A binder at this site on the peptidoglycan hydrolase FlgJ from Prevotellaceae faces mixed chemistry: it must cover hydrophobic side chains while finding partners for the charged groups and exposed backbone around them. All structures and binding changes here come from computational prediction, not from experiment.

Target sequence: MTNQQKVFCKAVYAAACALYLKDKDNCVSPLFTTAQAMLESGWGKAAIGNNLFGMTVGSSWTGKRQLVTTREVFSTPHKKFNAPECIISITPLKSGRYLYRCKRLFRDYATLEEGLKDHNALFKKQIYADAWPYRLYPKEFARRISDKIGEMYATDPLYSRTLCRMIDIVASIV

Starting 64-residue minibinder: MRFSQGKRLDPGDVFIQMMAENNPDDEKLKEIKEQWEKLSDEEKEKYVWEYLELLLTGDPSFLI

Co-folded model of the target and the binder:
């Protein structure tokens, strides 16, 4: 692990802690937030500015947007994107899936704090209502949200297991 | 809302990548996927750790 990766991890943790201290009732565990940020952003390498979780614009987003070249994996070579999103190239993988190089619309946060606030708000959605009471217990929360997140990914229970291992790694750093 | 559209590689993809030769046919790929599903949790654990190591050292969108 490089010093740069440790510095980034600690910076995210500090920001998550600061947000938690300001708004305890509306935050998940800072340790959970940081671990998921490292997992989803590849220790920052795949971060899209202040968007550490790959948050797409969806139907309800009214804030700033950014069109970003990214890589995504799909099970089919036939995905269609609506303008301004587009496909640049499709490469078959050994797994039988397809690596898309594409332009996608992501939420564009002015600050790290704005991104972390939006991430916290995600878990207040009704689909996570059964998990929300456990939000301050990082591993228990990870287990309880994975069915909701991983249902389309086919990564549950491996997603929760992977995230729990990342929680241990991050805890050893911060 | 979907993380990186929910299609990032996972530990099962690491297993398939390690077991498959170049351009496996559909029958071979099916056999490898069935082998993955038959692994115990303890056997799958090593591919979780290989995935996390690749995440640390490489581009997570290219766990190949």
């Amino acid at each position: 692990m490089t010093n740069q990766q440790k510095v980034f991890c600690k910076a995210v943790y500090a920001a998550a802690c600061a947000l938690y201290l300001k708004d305890k009732d509306n935050c998940v565990s800072p340790l959970f937030t940081t671990a998921q940020a490292m997992l989803e952003s590849g220790w920052g390498k795949a971060a899209i500015g202040n968007n550490l979780f790959g948050m797409t614009v969806g139907s309800s987003w009214t804030g700033k947007r950014q069109l970003v070249t990214t890589r995504e994996v799909f099970s089919t070579p036939h995905k269609k994107f609506n303008a301004p999103e587009c496909i640049i190239s499709i490469t078959p993988l050994k797994s039988g899936r397809y690596l898309y190089r594409c332009k996608r619309l992501f939420r564009d946060y002015a600050t790290l704090e704005e991104g972390l606030k939006d991430h916290n708000a995600l878990f207040k959605k009704q689909i996570y209502a059964d998990a929300w009471p456990y939000r301050l217990y990082p591993k228990e929360f990870a287990r309880r949200i994975s069915d909701k997140i991983g249902e389309m990914y086919a990564t549950d229970p491996l997603y929760s297991r992977t995230l729990c291992r990342m929680i241990d790694i991050v805890a050893s750093i911060v | 809302m979907r993380f990186s559209q929910g299609k990032r590689l996972d530990p099962g993809d690491v297993f398939i990548q390690m077991m498959a030769e170049n351009n496996p046919d559909d029958e071979k790929l099916k056999e490898i996927k069935e082998q993955w599903e038959k692994l115990s949790d303890e056997e799958k654990e090593k591919y979780v750790w290989e995935y996390l190591e690749l995440l640390l050292t490489g581009d997570p969108s290219f766990l190949i």

Each round modifies the best design so far, called the reference. Target residues are labelled as such, and all others belong to the binder.

## Round 1

How do F3P and L56R look for binding? Poor: predicted binding deteriorates. Loop residue Phe3 lies against target Phe53 and Leu122, and Leu56 in helix 3 against target Met1 and Trp43. The variant cannot be placed reliably, so contacts do not explain the decline.

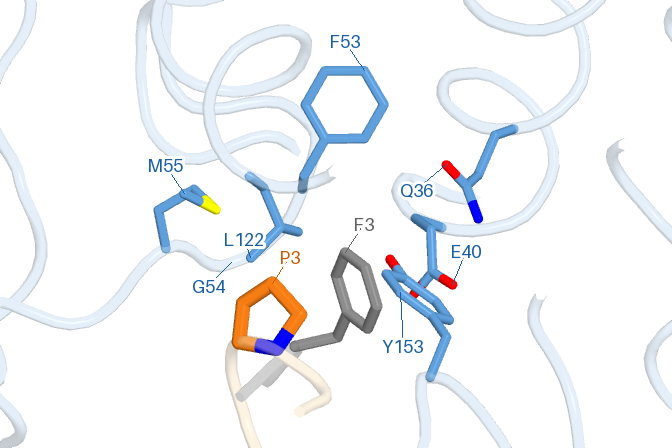
F3P near target Phe53 and Leu122, with the old side chain gray, the new orange and target residues blue. Only one of the repeated predictions is pictured each time, with dashes for its possible hydrogen bonds; only those that persist from model to model count as bonds in the text.

## Round 2

Is the D41E, L56R variant a tighter or looser binder? Tighter, by prediction, and it becomes the reference. In helix 3, the longer Glu41 forms a salt bridge with target Arg161, which Asp41 hardly reaches. Arg56 keeps leucine's contacts and adds a hydrogen bond to target Gln5. Either gain could be responsible.

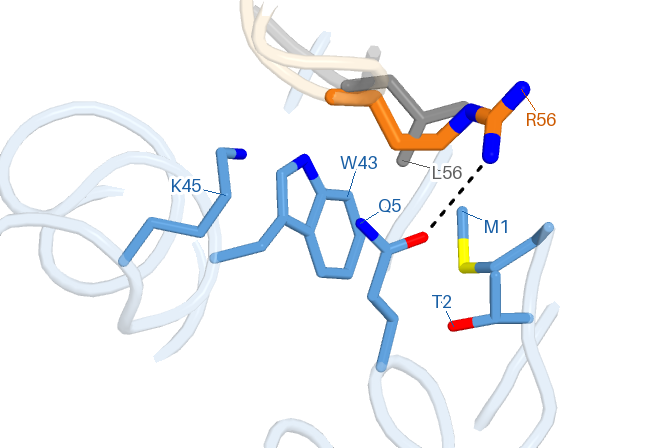
L56R beside target Met1, Gln5 and Trp43.

## Round 3

Are F3P, K7M, L9P and L55W together affinity-enhancing, reducing or neutral? Enhancing, as modelled, and all are kept. The binder shifts, and Pro3 nestles against target Gly54, Met55, Leu122 and Tyr153, whereas the reference's Phe3 meets only target Glu40. Position 7's backbone pairing moves from target Val73 to target Arg71, and Pro9 gives up leucine's packing.

In helix 3, Trp55 adds contact with target Trp43 and Ala46 and hydrogen-bonds to target Leu39's backbone, which leucine's side chain cannot do. Since F3P also appears in round 1, its effect may depend on its companions.

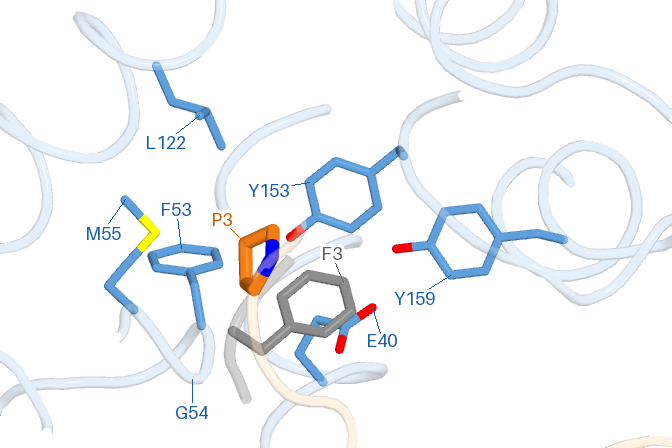
F3P among target Gly54, Met55, Leu122 and Tyr153.

## Round 4

Are W55Y and R56N bad news for binding? Yes, very bad, the prediction says. Tyr55 only grazes the patch that tryptophan covers, and Asn56 loses the hydrogen bonds to target Gln5. The smaller side chains probably anchor this end of helix 3 less well.

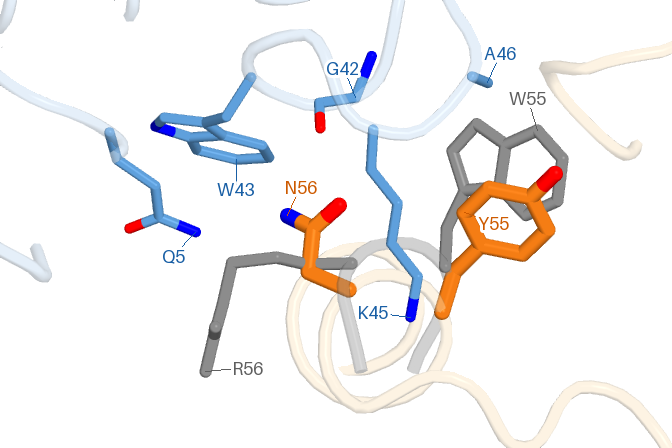
W55Y and R56N near target Gln5 and Trp43, with the old binder laid onto the new pose.

## Round 5

Does the Q5W, K44W, Y51T, R56T variant hold on as well as before? No, its computed hold is far weaker, with no dependable pose. Loop residue Gln5 makes little contact in the reference, but Lys44 meets target Leu158, Tyr51 target Thr162, and Arg56 target Trp43. Disturbing three helix 3 contacts may be too much.

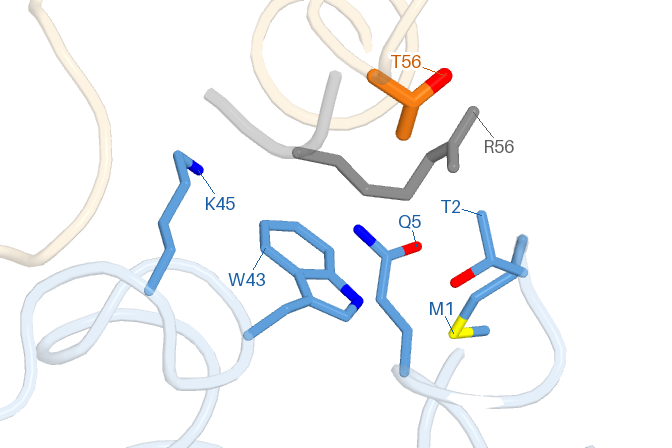
R56T near target Gln5 and Trp43, overlaid on the earlier pose.

## Round 6

If we swap in L52P and F62H, does the binder hold on differently? Yes, predicted binding collapses, leaving no trustworthy pose. Leu52 rests on target Trp43 and Thr162, while loop residue Phe62 has no steady partner. Proline plausibly distorts helix 3, though it is not tested alone.

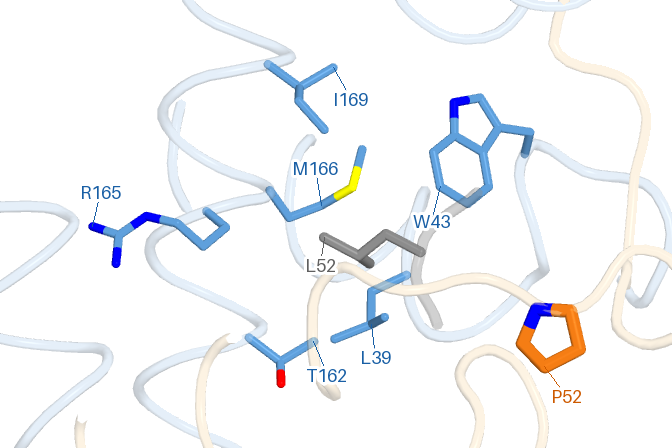
L52P near target Trp43 and Thr162, overlaid on the earlier pose.

## Round 7

How do P3K and L29I look for binding? Poor: modelled binding declines. Lys3 gains a salt bridge to target Glu40 but abandons target Gly54, Met55 and Leu122, and neighbouring Arg2 loses its hydrogen bonds. Ile29 in helix 2 loses contact with target Ser95. The new charge pair apparently cannot repay these losses.

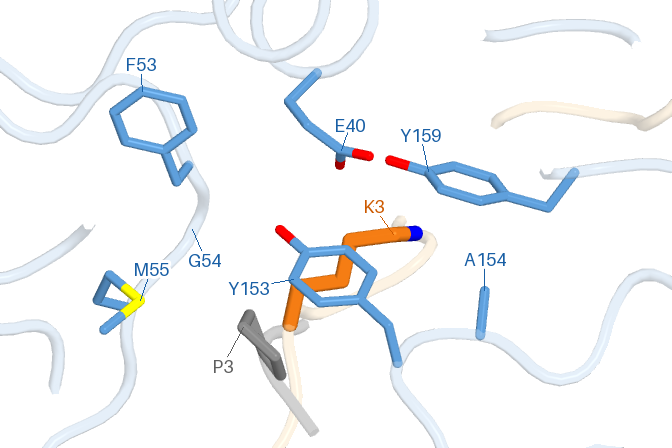
P3K beside target Glu40 and Tyr153.

## Round 8

Is the M7F, P11E, E45A, I64S variant tighter or looser? Far looser, by prediction, and its placement is uncertain. Alanine cannot make Glu45's salt bridges from helix 3 to target Arg161 and Arg165. The other substitutions alter packing against target Arg71, Leu158 and Leu93, respectively, so no single cause emerges.

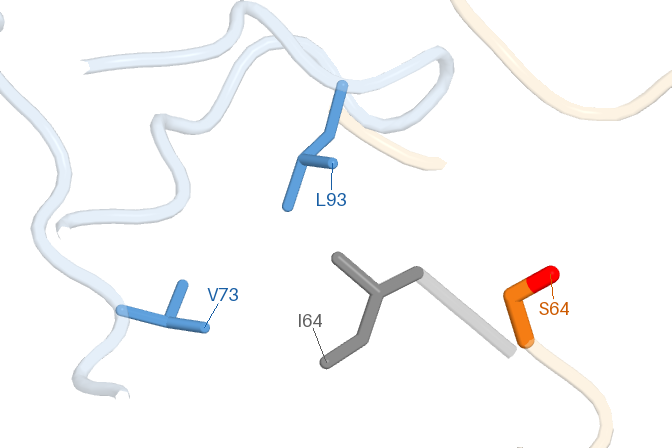
I64S near target Val73 and Leu93, overlaid on the earlier pose.

## Round 9

Which category fits M1D, D10N, P11W and K33N: affinity-enhancing, reducing or neutral? Reducing, as computed. Asp1 gains a salt bridge to target Arg107, Asn10 removes a like charge beside target Asp156, and Trp11 still touches target Leu158. However, Asn33 in helix 2 loses its hydrogen bond to target Ser95, and the loop's backbone pairing with target Arg71 and Val73 disappears. The losses seemingly outweigh the gains.

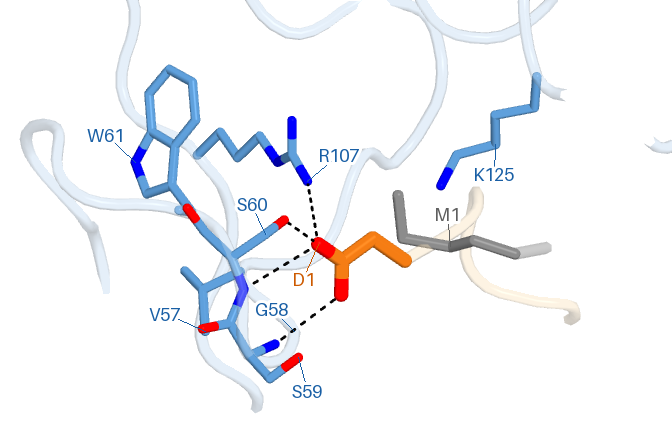
M1D beside target Ser59, Ser60 and Arg107.

## Round 10

Do R2L, S4T, R8Y and R56W spell trouble for binding? Yes, a large loss is predicted. The binder shifts, and although Trp56 still meets target Trp43, the loop sheds polar links: Arg2 to target Gly150 and Met152, Ser4 to target Gly54 and Glu72, and Arg8 to target Glu40. These probably help position it.

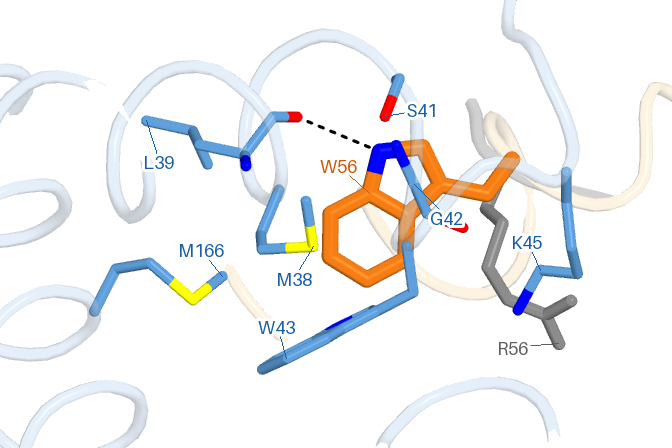
R56W near target Leu39 and Trp43, with the old binder laid onto the new pose.

## Round 11

Does the S4H, D59W variant grip as well as the reference? No, its expected grip is much poorer, and no clear pose emerges. Histidine may crowd Ser4's place by target Gly54 and Phe106, while tryptophan in the final loop cannot replace Asp59's salt bridge to target Arg71.

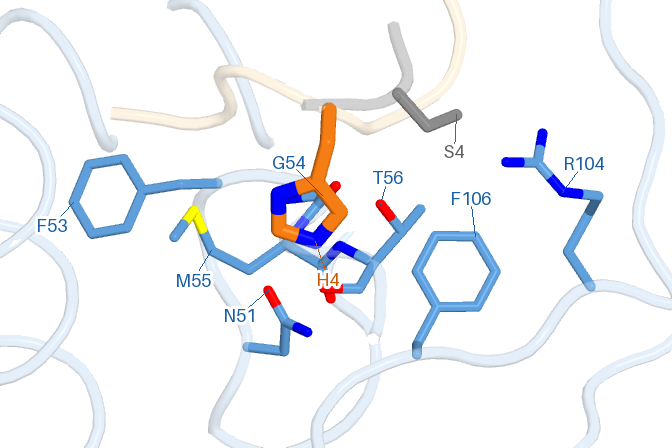
S4H near target Gly54 and Phe106, overlaid on the earlier pose.

## Round 12

With P11K, V48G, W49Y and G58W, does the hold change? Yes, it weakens greatly in the model, leaving the pose unresolved. In helix 3, Val48 covers target Arg161 and Thr162, and Trp49 target Arg165 and Ile169. Shrinking both may cost packing, and glycine may loosen the helix, but the other two substitutions could contribute.

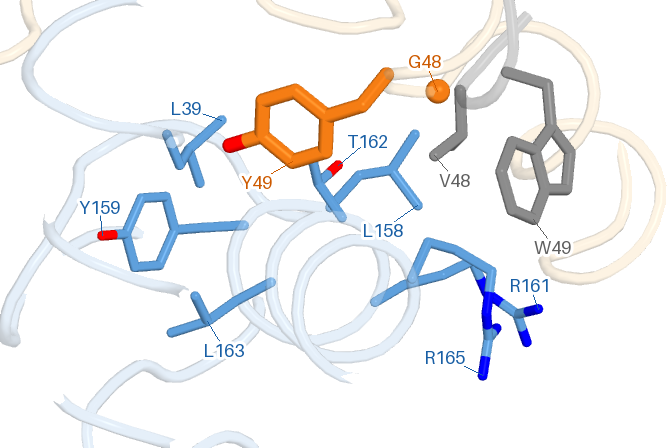
W49Y and V48G near target Thr162 and Arg165, overlaid on the earlier pose.

## Round 13

How do R8Q and E45A look for binding? Very poor: predicted binding falls sharply, without a reliable pose. Neutral side chains cannot keep the salt bridges from Arg8 to target Glu40 or from Glu45 to target Arg161 and Arg165, suggesting that at least one charge matters.

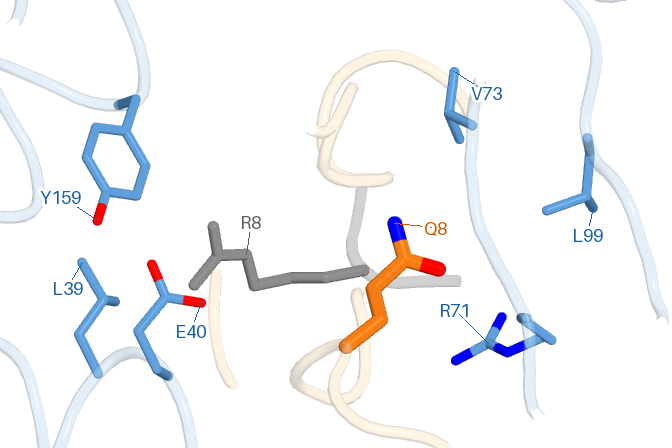
R8Q near target Leu39 and Glu40.

## Round 14

Is the R8Q, Y51F variant tighter or looser? Much looser, as computed, again with no settled placement. Phe51 retains the ring that meets target Leu39 and Thr162 in the reference. Suspicion therefore falls on losing Arg8's salt bridge, though the missing tyrosine hydroxyl cannot be excluded.

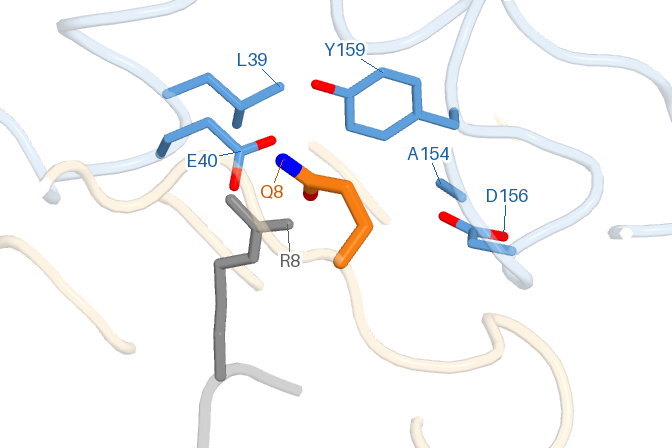
R8Q near target Glu40 and Tyr159, overlaid on the earlier pose.

## Round 15

Do P11S and P60V enhance affinity, reduce it or leave it alone? They enhance predicted affinity, giving a new reference. In helix 1, Ser11 trades proline's contact with target Leu158 for side-chain and backbone hydrogen bonds to target Asp156. Serine offers a hydroxyl and a backbone NH, both absent from proline. This is the likelier cause, since neither residue at loop position 60 makes steady contact.

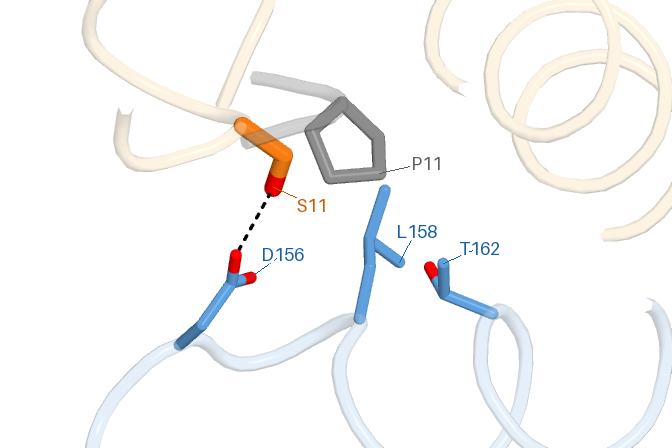
P11S beside target Asp156 and Leu158.

## Round 16

Are M1F, S4D, S11V and I64T bad news for binding? Yes, modelled binding is far worse, and the pose is uncertain. Met1 makes little contact to begin with. Asp4 may repel serine's former partner, target Glu72; Val11 lacks the hydroxyl for target Asp156; and Thr64 offers target Leu99 less hydrophobic surface. Their effects cannot be separated.

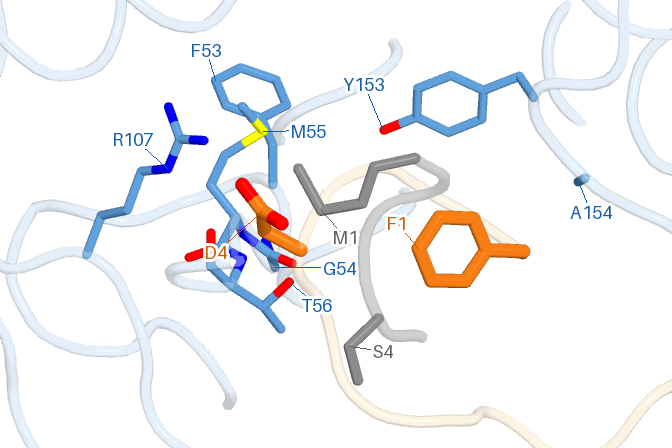
S4D and M1F near target Gly54 and Met55, overlaid on the earlier pose.

## What the target wants

The best design comes from round 15 and is predicted to bind far better than the start. It carries F3P, K7M, L9P, P11S, D41E, L55W, L56R and P60V.

Final sequence: MRPSQGMRPDSGDVFIQMMAENNPDDEKLKEIKEQWEKLSEEEKEKYVWEYLELWRTGDVSFLI

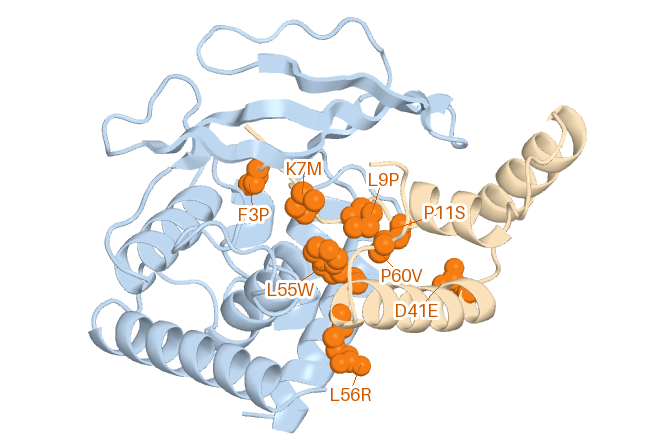
The final complex, with the target pale blue, the binder pale orange and side chains changed from the start as orange spheres.

In the opening loop, the predictions favor hydrogen-bonding Arg2, compact Pro3 against target Tyr153, small polar Ser4, and positive Arg8 opposite target Glu40. In helix 1, they favor a hydrogen-bond donor at position 11 facing target Asp156.

Along helix 3, they favor glutamates at 41 and 45 for the target's Arg161 and Arg165 patch, a hydrophobic face of Val48, Trp49, Tyr51 and Leu52, and large, hydrogen-bonding Trp55 and Arg56 around target Trp43.

They disfavor neutralizing Arg8 or Glu45, replacing Ser4, shrinking positions 55 and 56, or putting proline or glycine into helix 3. Because every round combines substitutions, each of these preferences remains an inference.